Target, a helix-turn-helix type 11 domain-containing protein from Enterobacteriaceae (possibly one domain of it): MMDSLKKRIIACIKENQPVTTDTIHQKLNVSRNSVRTELAKLRELGAIHSQVAIGHFASQEDFNLWLENGGREYMTARGAAGNKRSQEMRRRAGTVRQKIANTLRKYGPLSGKEIADMMSVTYQRIASQICEMVRLNQLVKHGKSGSYLYTAVGDAEVFPADEVTQEDIELPEMPTNIPDIFTQCRNSEAMKRVLSFYGRAV

Starting design, an 85-residue minibinder: SEALADLSDFLQQELGLSPENAAEVVEKASGAPEKLLEALIDVADKEEMGLSEGELIDYGAQALEKIFPDDQDKFEEVFDEMMDA

Computed backbone of the complex, before any changes:
Amino acid sequence: MMDSLKKRIIACIKENQPVTTDTIHQKLNVSRNSVRTELAKLRELGAIHSQVAIGHFASQEDFNLWLENGGREYMTARGAAGNKRSQEMRRRAGTVRQKIANTLRKYGPLSGKEIADMMSVTYQRIASQICEMVRLNQLVKHGKSGSYLYTAVGDAEVFPADEVTQEDIELPEMPTNIPDIFTQCRNSEAMKRVLSFYGRAV
Amino acid sequence: SEALADLSDFLQQELGLSPENAAEVVEKASGAPEKLLEALIDVADKEEMGLSEGELIDYGAQALEKIFPDDQDKFEEVFDEMMDA
């Protein structure tokens, strides 16, 4: 059983890569949890490669081939175009981070609410950026719960606003199955279906 | 509640979650708002959204704002718990 299910999963991946856990579960008619468990074992053994947001590949080499045959462009576009508001939010985040750092350099240690007050915004609008800047070592958090103060790490580095200039990047069709990359999967039909689905009135 | 309806709309319209996955996040958030980020990570994984950790935290904060739009003290309390969970 274990060997049989692992072989079925690997065969499914080879035929359909990149393929999601959901698709494997559906194609093999095996419970989602069983598939997840076996995929975790296969990843640990190095028998497959799993790429976040994309799916599973039969090997690192197959993933690399996918990258060279449209996958790199797809991943770039998906990160920017999977949600137009998400892209604009990332641009605004760069500006917000610059303002947070400048405020702290000018006024010294401040609480998150004090930073927000100096910027004339609500704390809700910057809390995630403060948290992220601490995670990225761009701010230092001092003190204890309920009384955190923040300082900017000692540079004036401008946080890059990624240039998301492919105007309204449309969702590209995900390149399918690595062995059939040579088929040059048509982009437009799947994209039209996605756009039609998300454009429907609620 | 009105806040939970706003959250559901945000999840479906801004993140593009399926109605079923949006409902899952709303259900978890209604009982334990500090679990909102955990729920969001789970459904984002199910939908293969490819969000970075920073994007997930940012969407988590936006979702939490729908629950506590006017109460900065409560928002901060829950947000800190959410990041610790």

The starting site centered on the target's stretch from Thr122 to Arg135, met by binder helices 4 and 5. Binder Phe75, Phe79 and Met83 covered a largely nonpolar patch at target Tyr123, Ala127 and Cys131, while acidic binder residues paired with target Lys113, Arg90 and Arg135.

All structures and binding outcomes here were computed rather than measured. Each design was made from the best one so far, called the template.

## Design 1: Ile57 and Phe79

Binder Ile57 to Tyr was combined with Phe79 to His. Ile57 had rested against target Ser128, and Phe79 against Ala127 and Cys131. When the pair was modeled, the complex was greatly destabilized, and the template stayed. The binder could not be placed reliably. Tyrosine may have been too bulky, or histidine too polar for the patch.

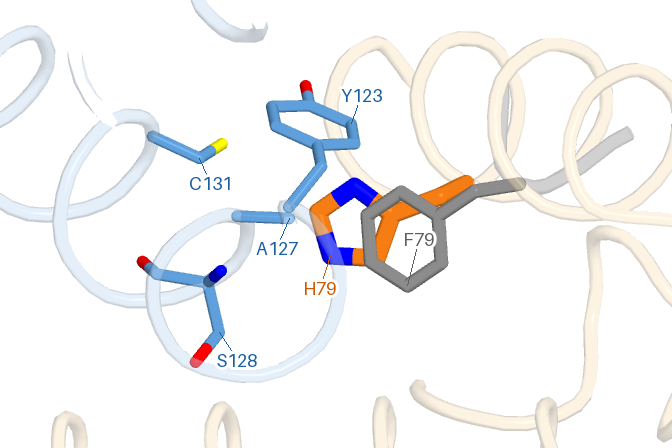
Phe79 to His is shown with the old side chain gray, the new one orange, and target Tyr123, Ala127, Ser128 and Cys131 blue. Only one of the repeated predictions is pictured each time, with dashes for its possible hydrogen bonds; some don't hold up in repeat predictions, and the text doesn't count them.

## Design 2: Leu15 and Asp70

The binder mutations were Leu15 to Ile and Asp70 to Pro. Leu15, in helix 1, had no lasting target contact, and loop residue Asp70 grazed target Gln124. This form was predicted to grip far less tightly and was dropped. No dependable pose emerged. A β-branched residue may have strained the helix, or proline the loop.

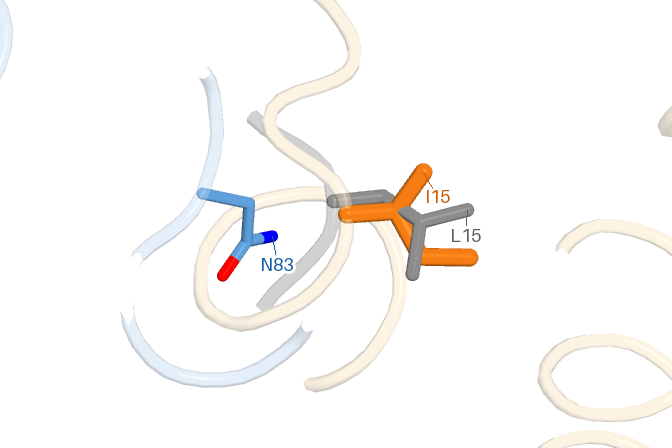
Leu15 to Ile is overlaid on the template's pose, with target Asn83.

## Design 3: Glu20

Glu20 to Asp shortened a binder side chain in helix 2 that had no consistent target contact. Per the model, it probably left affinity about the same, and it was not adopted. Asp20 hydrogen-bonded to target Thr21, and binder Glu47 gained a salt bridge to target Arg78. Why these gains brought no clear benefit was not evident.

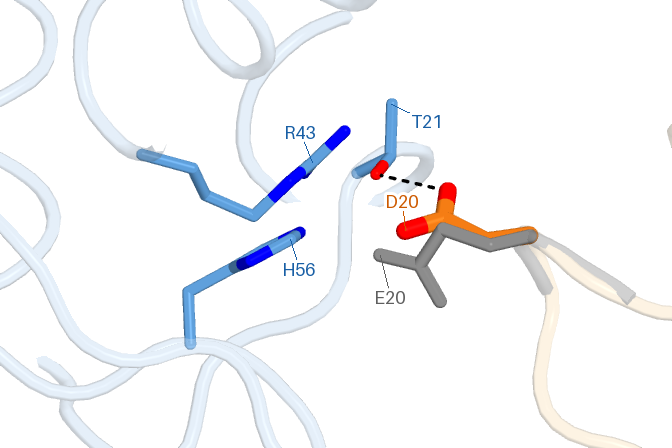
Glu20 to Asp is shown with target Thr21, Arg43 and His56, the old binder overlaid on the new pose.

## Design 4: Ala61

Ala61 to Thr enlarged a residue of binder helix 4 that had just reached target Ser128. For binding, this presumably made the design far inferior to the template, so alanine stayed. The binder's placement became uncertain. Threonine is larger and less suited to helices, and the position may have had room for little beyond a methyl group.

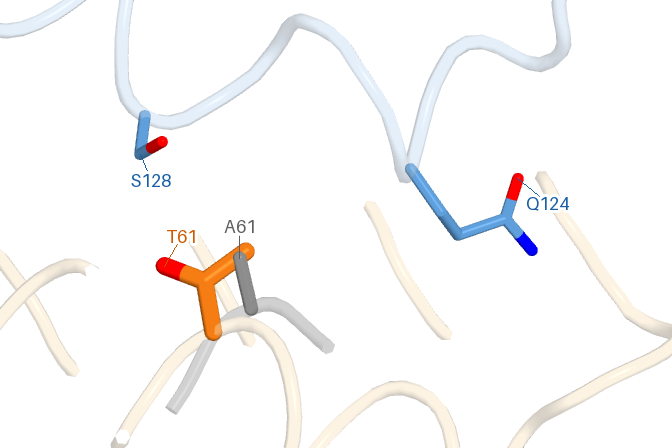
Ala61 to Thr is shown with target Gln124 and Ser128.

## Design 5: Gly54 and Glu55

Binder helix 4 received Gly54 to Asp and Glu55 to Trp. Gly54 had brushed target Glu132 and Arg135, and Glu55 had formed a salt bridge with Arg90. Predicted binding moved downward, and neither mutation was kept. The model gave no trustworthy pose. Repulsion between the new aspartate and target Glu132 was one possible cause, and removal of the Glu55 charge another.

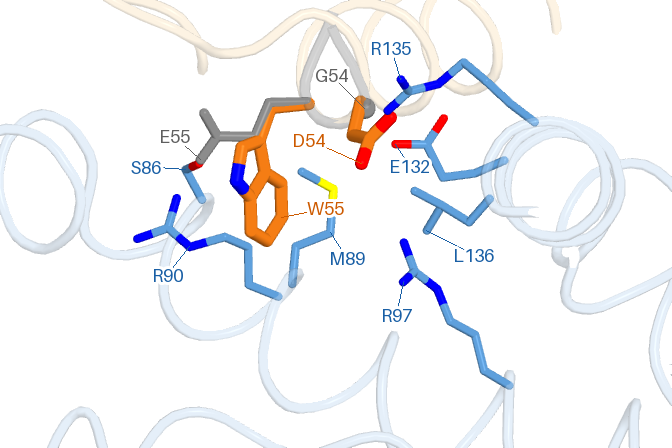
Gly54 to Asp and Glu55 to Trp are overlaid on the template's pose, with target residues including Met89, Arg90, Glu132 and Arg135.

## Design 6: Glu76

Glu76 to Pro replaced a residue of binder helix 5 that had paired with target Lys113 and leaned on Tyr123. The modeled complex was strongly destabilized, so glutamate remained. No clear binding mode was found. Proline lacks both the charge and the backbone NH used in helical hydrogen bonding, so it may have cost the salt bridge and distorted the helix.

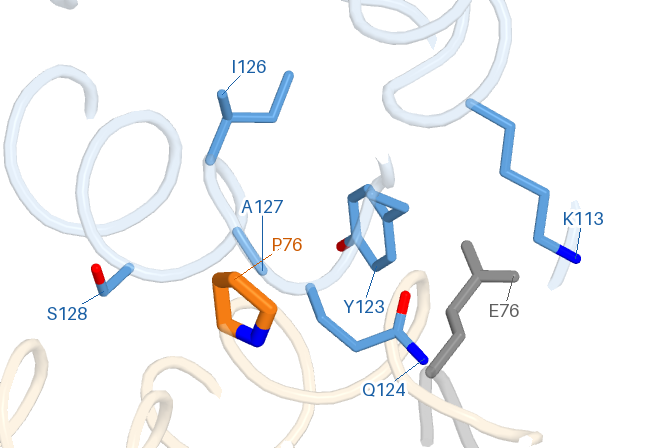
Glu76 to Pro is overlaid on the template's pose, with target residues including Lys113, Tyr123 and Ala127.

## Design 7: Asp58 and Gln72

Binder Asp58 to Glu came with Gln72 to Glu. Asp58 had touched target Met89 and hydrogen-bonded to Ser128, while Gln72 had touched target Thr122 and bonded to the Tyr123 backbone. This form was predicted to grip more tightly and became the template.

Glu58 kept the old contacts and added a hydrogen bond to target Gln129. Glu72 kept the backbone bond and now lay against target Tyr123. The pose shifted, with new salt bridges from binder Glu47 to target Arg78 and from binder Glu65 to target Arg125. Longer reach at 58 or extra negative charge near a basic surface may have helped, but neither mutation was tested alone.

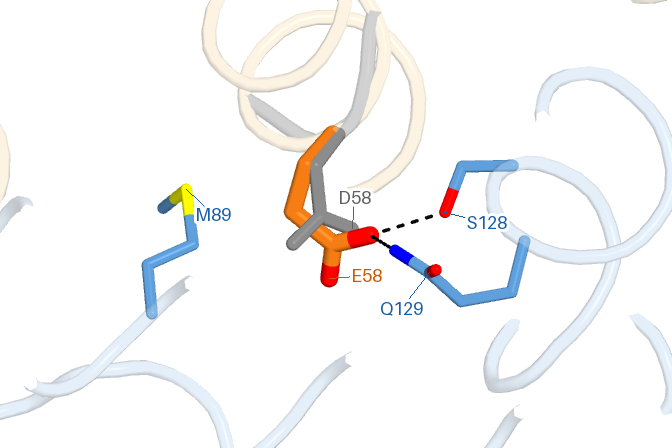
Asp58 to Glu is shown with target Met89, Ser128 and Gln129, the old binder overlaid on the new pose.

## Design 8: Gln62

Gln62 to Thr changed a residue of binder helix 4 that had skimmed target Pro175. Per the model, it probably lowered affinity, and it was discarded. Thr62 held no regular target contact, and the pose shifted. So faint a contact explained little, though β-branching may have disturbed the helix.

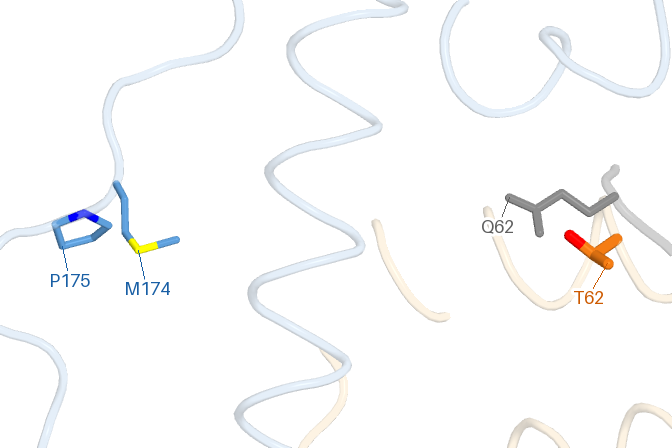
Gln62 to Thr is shown with target Met174 and Pro175.

## Design 9: Glu20

Glu20 to Asp was tried on the current template, where binder Glu20 lay against target Thr21 and hydrogen-bonded to it and to His56. In expected binding, the design was superior to the template and replaced it.

Asp20 gave up target His56 but kept its Thr21 contacts and added bonds to the backbone of Thr21 and Asp22. The shorter side chain apparently set its carboxylate against backbone NH groups. The same mutation had been neutral in Design 3, so its value probably depended on the pose reached in Design 7.

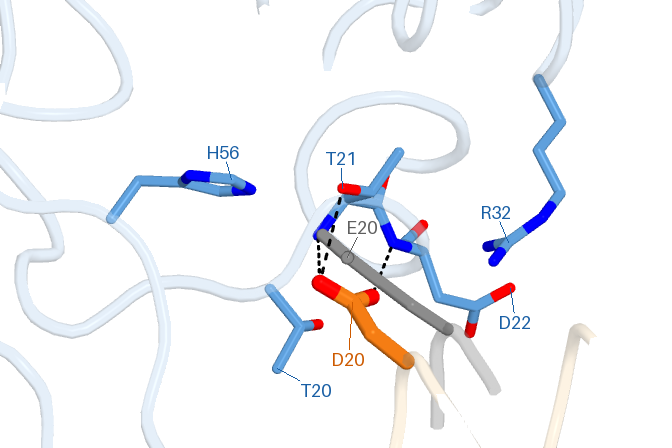
Glu20 to Asp is shown with target Thr20, Thr21, Asp22, Arg32 and His56.

## Design 10: Leu15

Leu15 to Met altered a binder residue whose backbone by now hydrogen-bonded to target Arg85. Predicted binding moved sharply upward, and this became the template. Met15 made the same backbone bond, so the contacts did not explain the gain. Flexible, unbranched methionine may have let helix 1 settle better. Isoleucine had been tried only with a second mutation and offered no clean comparison.

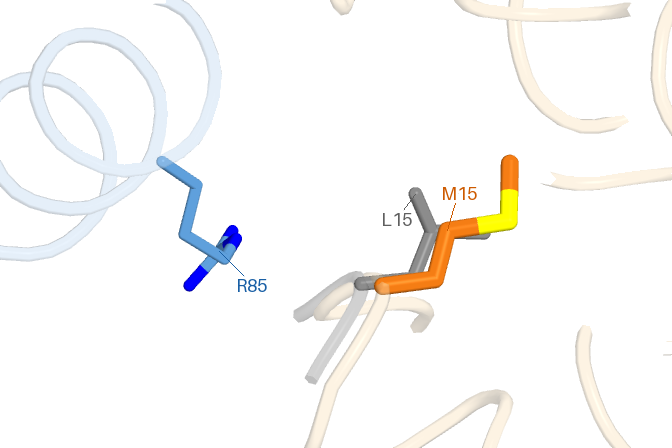
Leu15 to Met is shown with target Arg85.

## Design 11: Ser18

Ser18 to Leu enlarged a binder loop residue that sat against target Ala53. When it was modeled, the complex was destabilized, and serine was retained. Leu18 still met Ala53, but binder Glu47 lost its contact there, and binder Glu27 lost its salt bridge to target Arg36. The added bulk probably pushed neighboring parts of the interface apart.

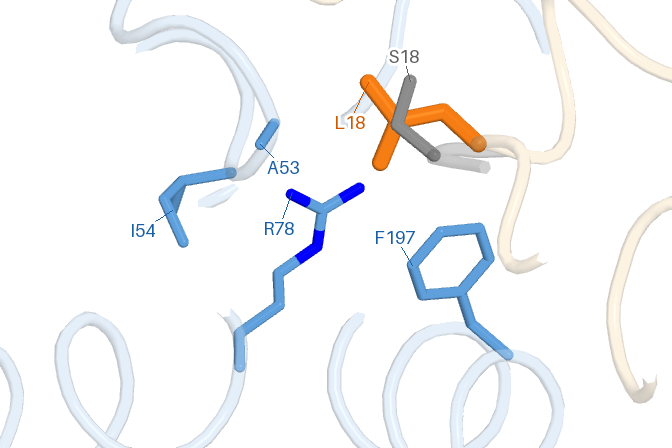
Ser18 to Leu is shown with target Ala53, Ile54, Arg78 and Phe197.

## Design 12: Ala23 and Phe79

Binder Ala23 to Tyr was paired with Phe79 to Thr. Ala23 had lightly touched target Arg32, and Phe79 had covered Ala127 and Cys131. This form was computed to grip far less tightly and was set aside. Its position on the target was unresolved. Tyrosine may have crowded helix 2 against the target, or threonine may have left the nonpolar patch uncovered.

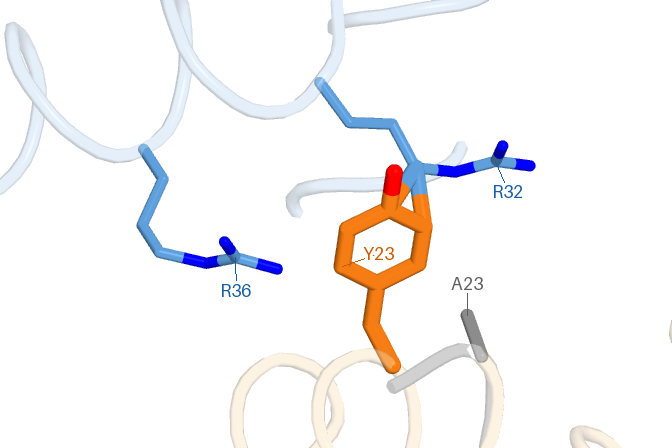
Ala23 to Tyr is shown with target Arg32 and Arg36.

## Design 13: Glu58 and Asp70

The binder took Glu58 to Met and Asp70 to Glu. Glu58 had touched target Met89 and hydrogen-bonded to Ser128 and Gln129, while Asp70 had grazed Gln124. Per the model, the pair probably lowered affinity, and the template stood.

Met58 lay against target Met89, Ala93 and Gln129 but made neither hydrogen bond. Binder Ala61 gained contact with target Ser128, and Glu70 remained marginal. Extra packing seemingly could not replace the polar bonds, although an effect of Glu70 was not excluded.

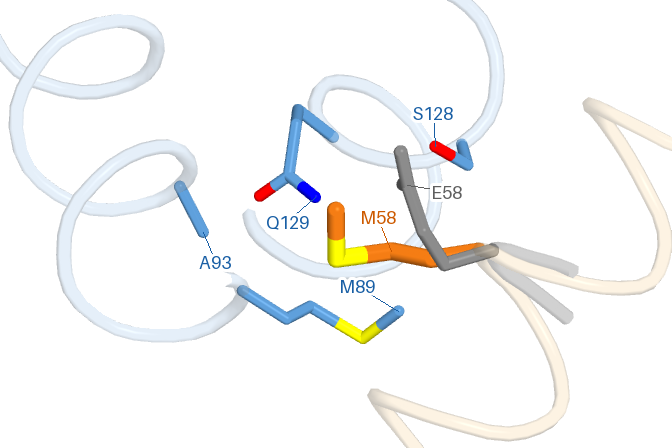
Glu58 to Met is shown with target Met89, Ala93, Ser128 and Gln129.

## Design 14: Asp20

Asp20 to Glu restored the binder's original residue. Asp20 had nestled against target Thr20 and Thr21, bonding to Thr21 and to the backbone of Thr21 and Asp22. The reversal presumably made binding inferior to the template's, so aspartate stayed. Glu20 still met Thr21 but lost the backbone bonds, while binder Glu47 gained contact with target Val52. This supported the idea that those bonds needed the shorter side chain.

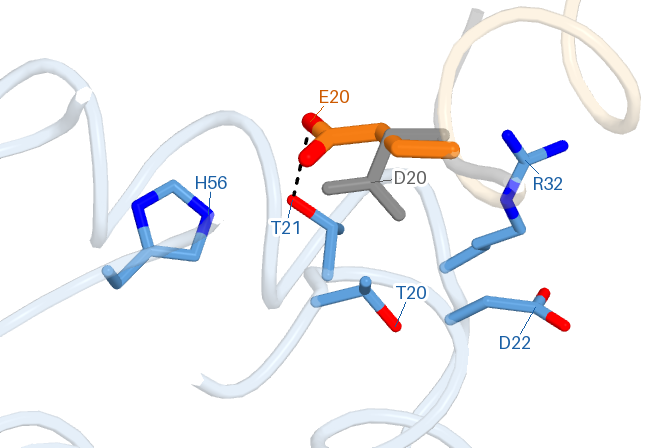
Asp20 to Glu is shown with target Thr20, Thr21, Asp22, Arg32 and His56.

## Design 15: Lys46 and Glu53

Binder Lys46 to Arg accompanied Glu53 to Gln. Lys46 had brushed target Val52, and Glu53 had lain along Arg135 in a salt bridge. Modeled binding moved neither clearly up nor down, and the template was unchanged. Arg46 stayed peripheral, and Gln53 kept the contact without the charge pairing. That salt bridge probably mattered little, unless the two mutations offset each other.

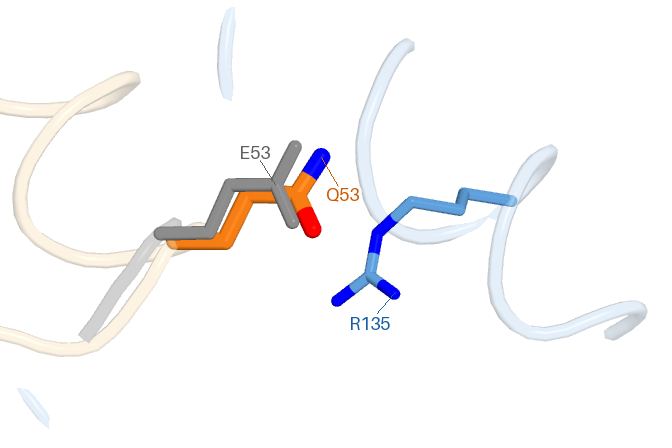
Glu53 to Gln is shown with target Arg135.

## Design 16: Glu27 and Gln62

Binder Glu27 to Trp was combined with Gln62 to Val. Glu27 had paired with target Arg36, and Gln62 now just reached Met89. The modeled complex was heavily destabilized, and both mutations were dropped.

Trp27 only skimmed target Asn33, and Val62 had no stable partner. Binder Phe68 lost its backbone bond to target Gln124, though binder Glu72 gained contact with target Lys113. The lost salt bridge was a plausible cause, as was β-branching at 62, given Design 8.

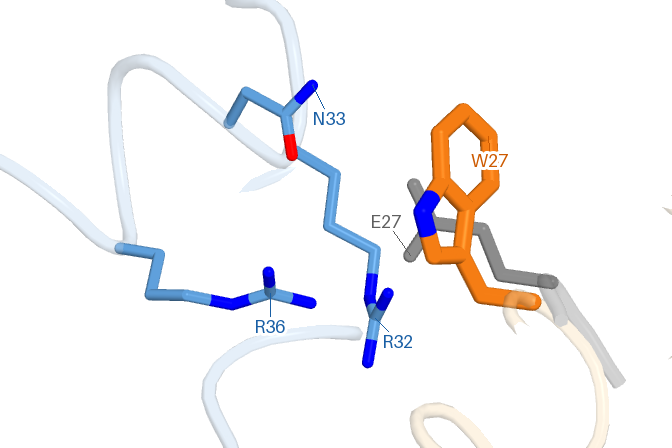
Glu27 to Trp is shown with target Arg32, Asn33 and Arg36.

## Design 17: Phe75 and Phe79

Binder helix 5 received Phe75 to Leu and Phe79 to Tyr. Phe75 had pressed against target Tyr123, Gln124 and Ala127, and Phe79 against Ala127 and Cys131. This form was predicted to grip far less tightly and was not kept. It could not be positioned with confidence. Leucine may have filled too little space, or the tyrosine hydroxyl may have been buried without a partner.

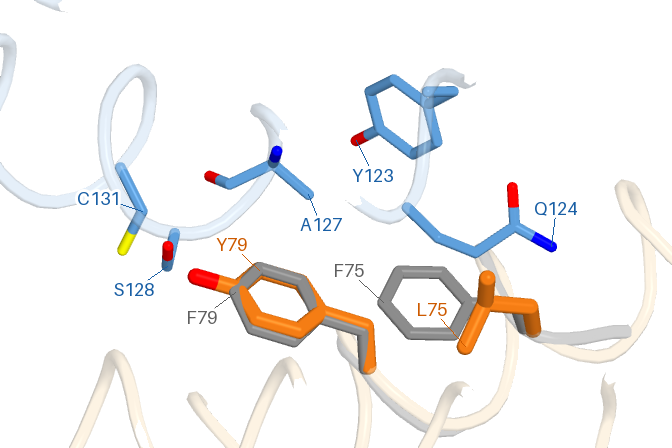
Phe75 to Leu and Phe79 to Tyr are overlaid on the template's pose, with target Tyr123, Gln124, Ala127, Ser128 and Cys131.

## Design 18: Gly16 and Asp73

Binder Gly16 to Ala came with Asp73 to Phe. The Gly16 backbone had hydrogen-bonded to target Arg78, and Asp73 had formed a salt bridge with Lys113. Per the model, the pair probably lowered affinity greatly, and it was rejected. No reliable arrangement appeared. The loop may have needed glycine's backbone freedom, or target Lys113 its acidic partner.

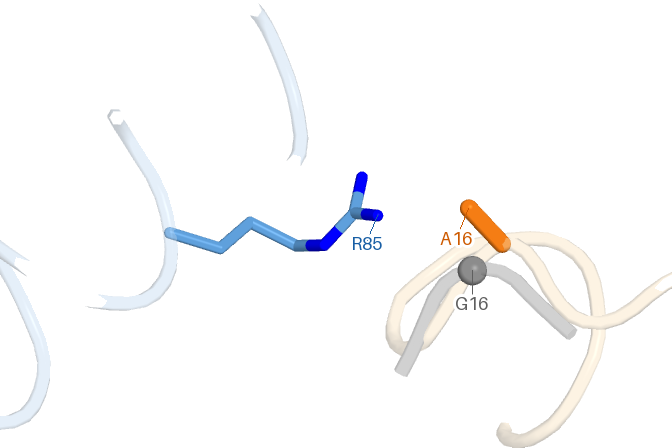
Gly16 to Ala is overlaid on the template's pose, with target Arg85.

## The best design and what the target favored

Design 10 was the best overall, with predicted binding far better than at the start. It carried Leu15 to Met, Glu20 to Asp, Asp58 to Glu and Gln72 to Glu.

Its sequence: SEALADLSDFLQQEMGLSPDNAAEVVEKASGAPEKLLEALIDVADKEEMGLSEGELIEYGAQALEKIFPDDEDKFEEVFDEMMDA

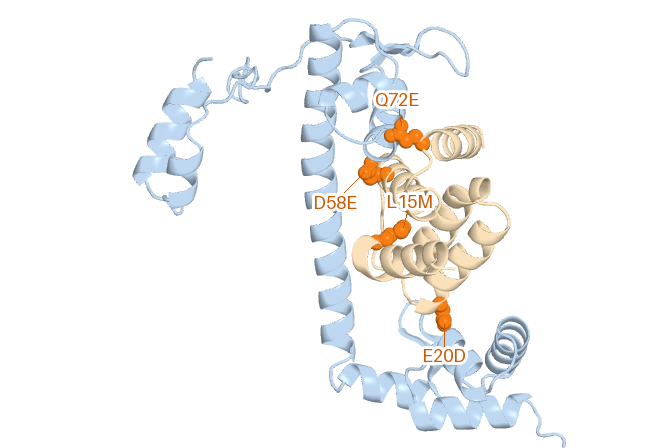
The whole final complex is shown with the target pale blue, the binder pale orange, and side chains that differ from the start as orange spheres.

The predictions favored a nonpolar face on binder helix 5, with Phe75, Phe79 and Met83 over target Tyr123, Ala127 and Cys131. Every design replacing Phe79 fared far worse, though each carried a second mutation. Acidic binder residues met the target's basic ones: Glu27 with Arg36, Glu47 with Arg78, Glu65 with Arg125, and Asp73 and Glu76 with Lys113. The charge at binder position 53 looked dispensable.

Elsewhere on the binder, the predictions favored Glu58, reaching target Ser128 and Gln129, together with Glu72 at target Tyr123. In that setting they preferred a short aspartate at 20 against the target backbone and, strongly, methionine at 15.

They disfavored proline at binder position 76, threonine at 61 or 62, and leucine in place of the small Ser18. Paired mutations also suggested, less firmly, keeping binder Gly16, Ala23 and Gly54 small and not trading the interface's acidic side chains for hydrophobic ones.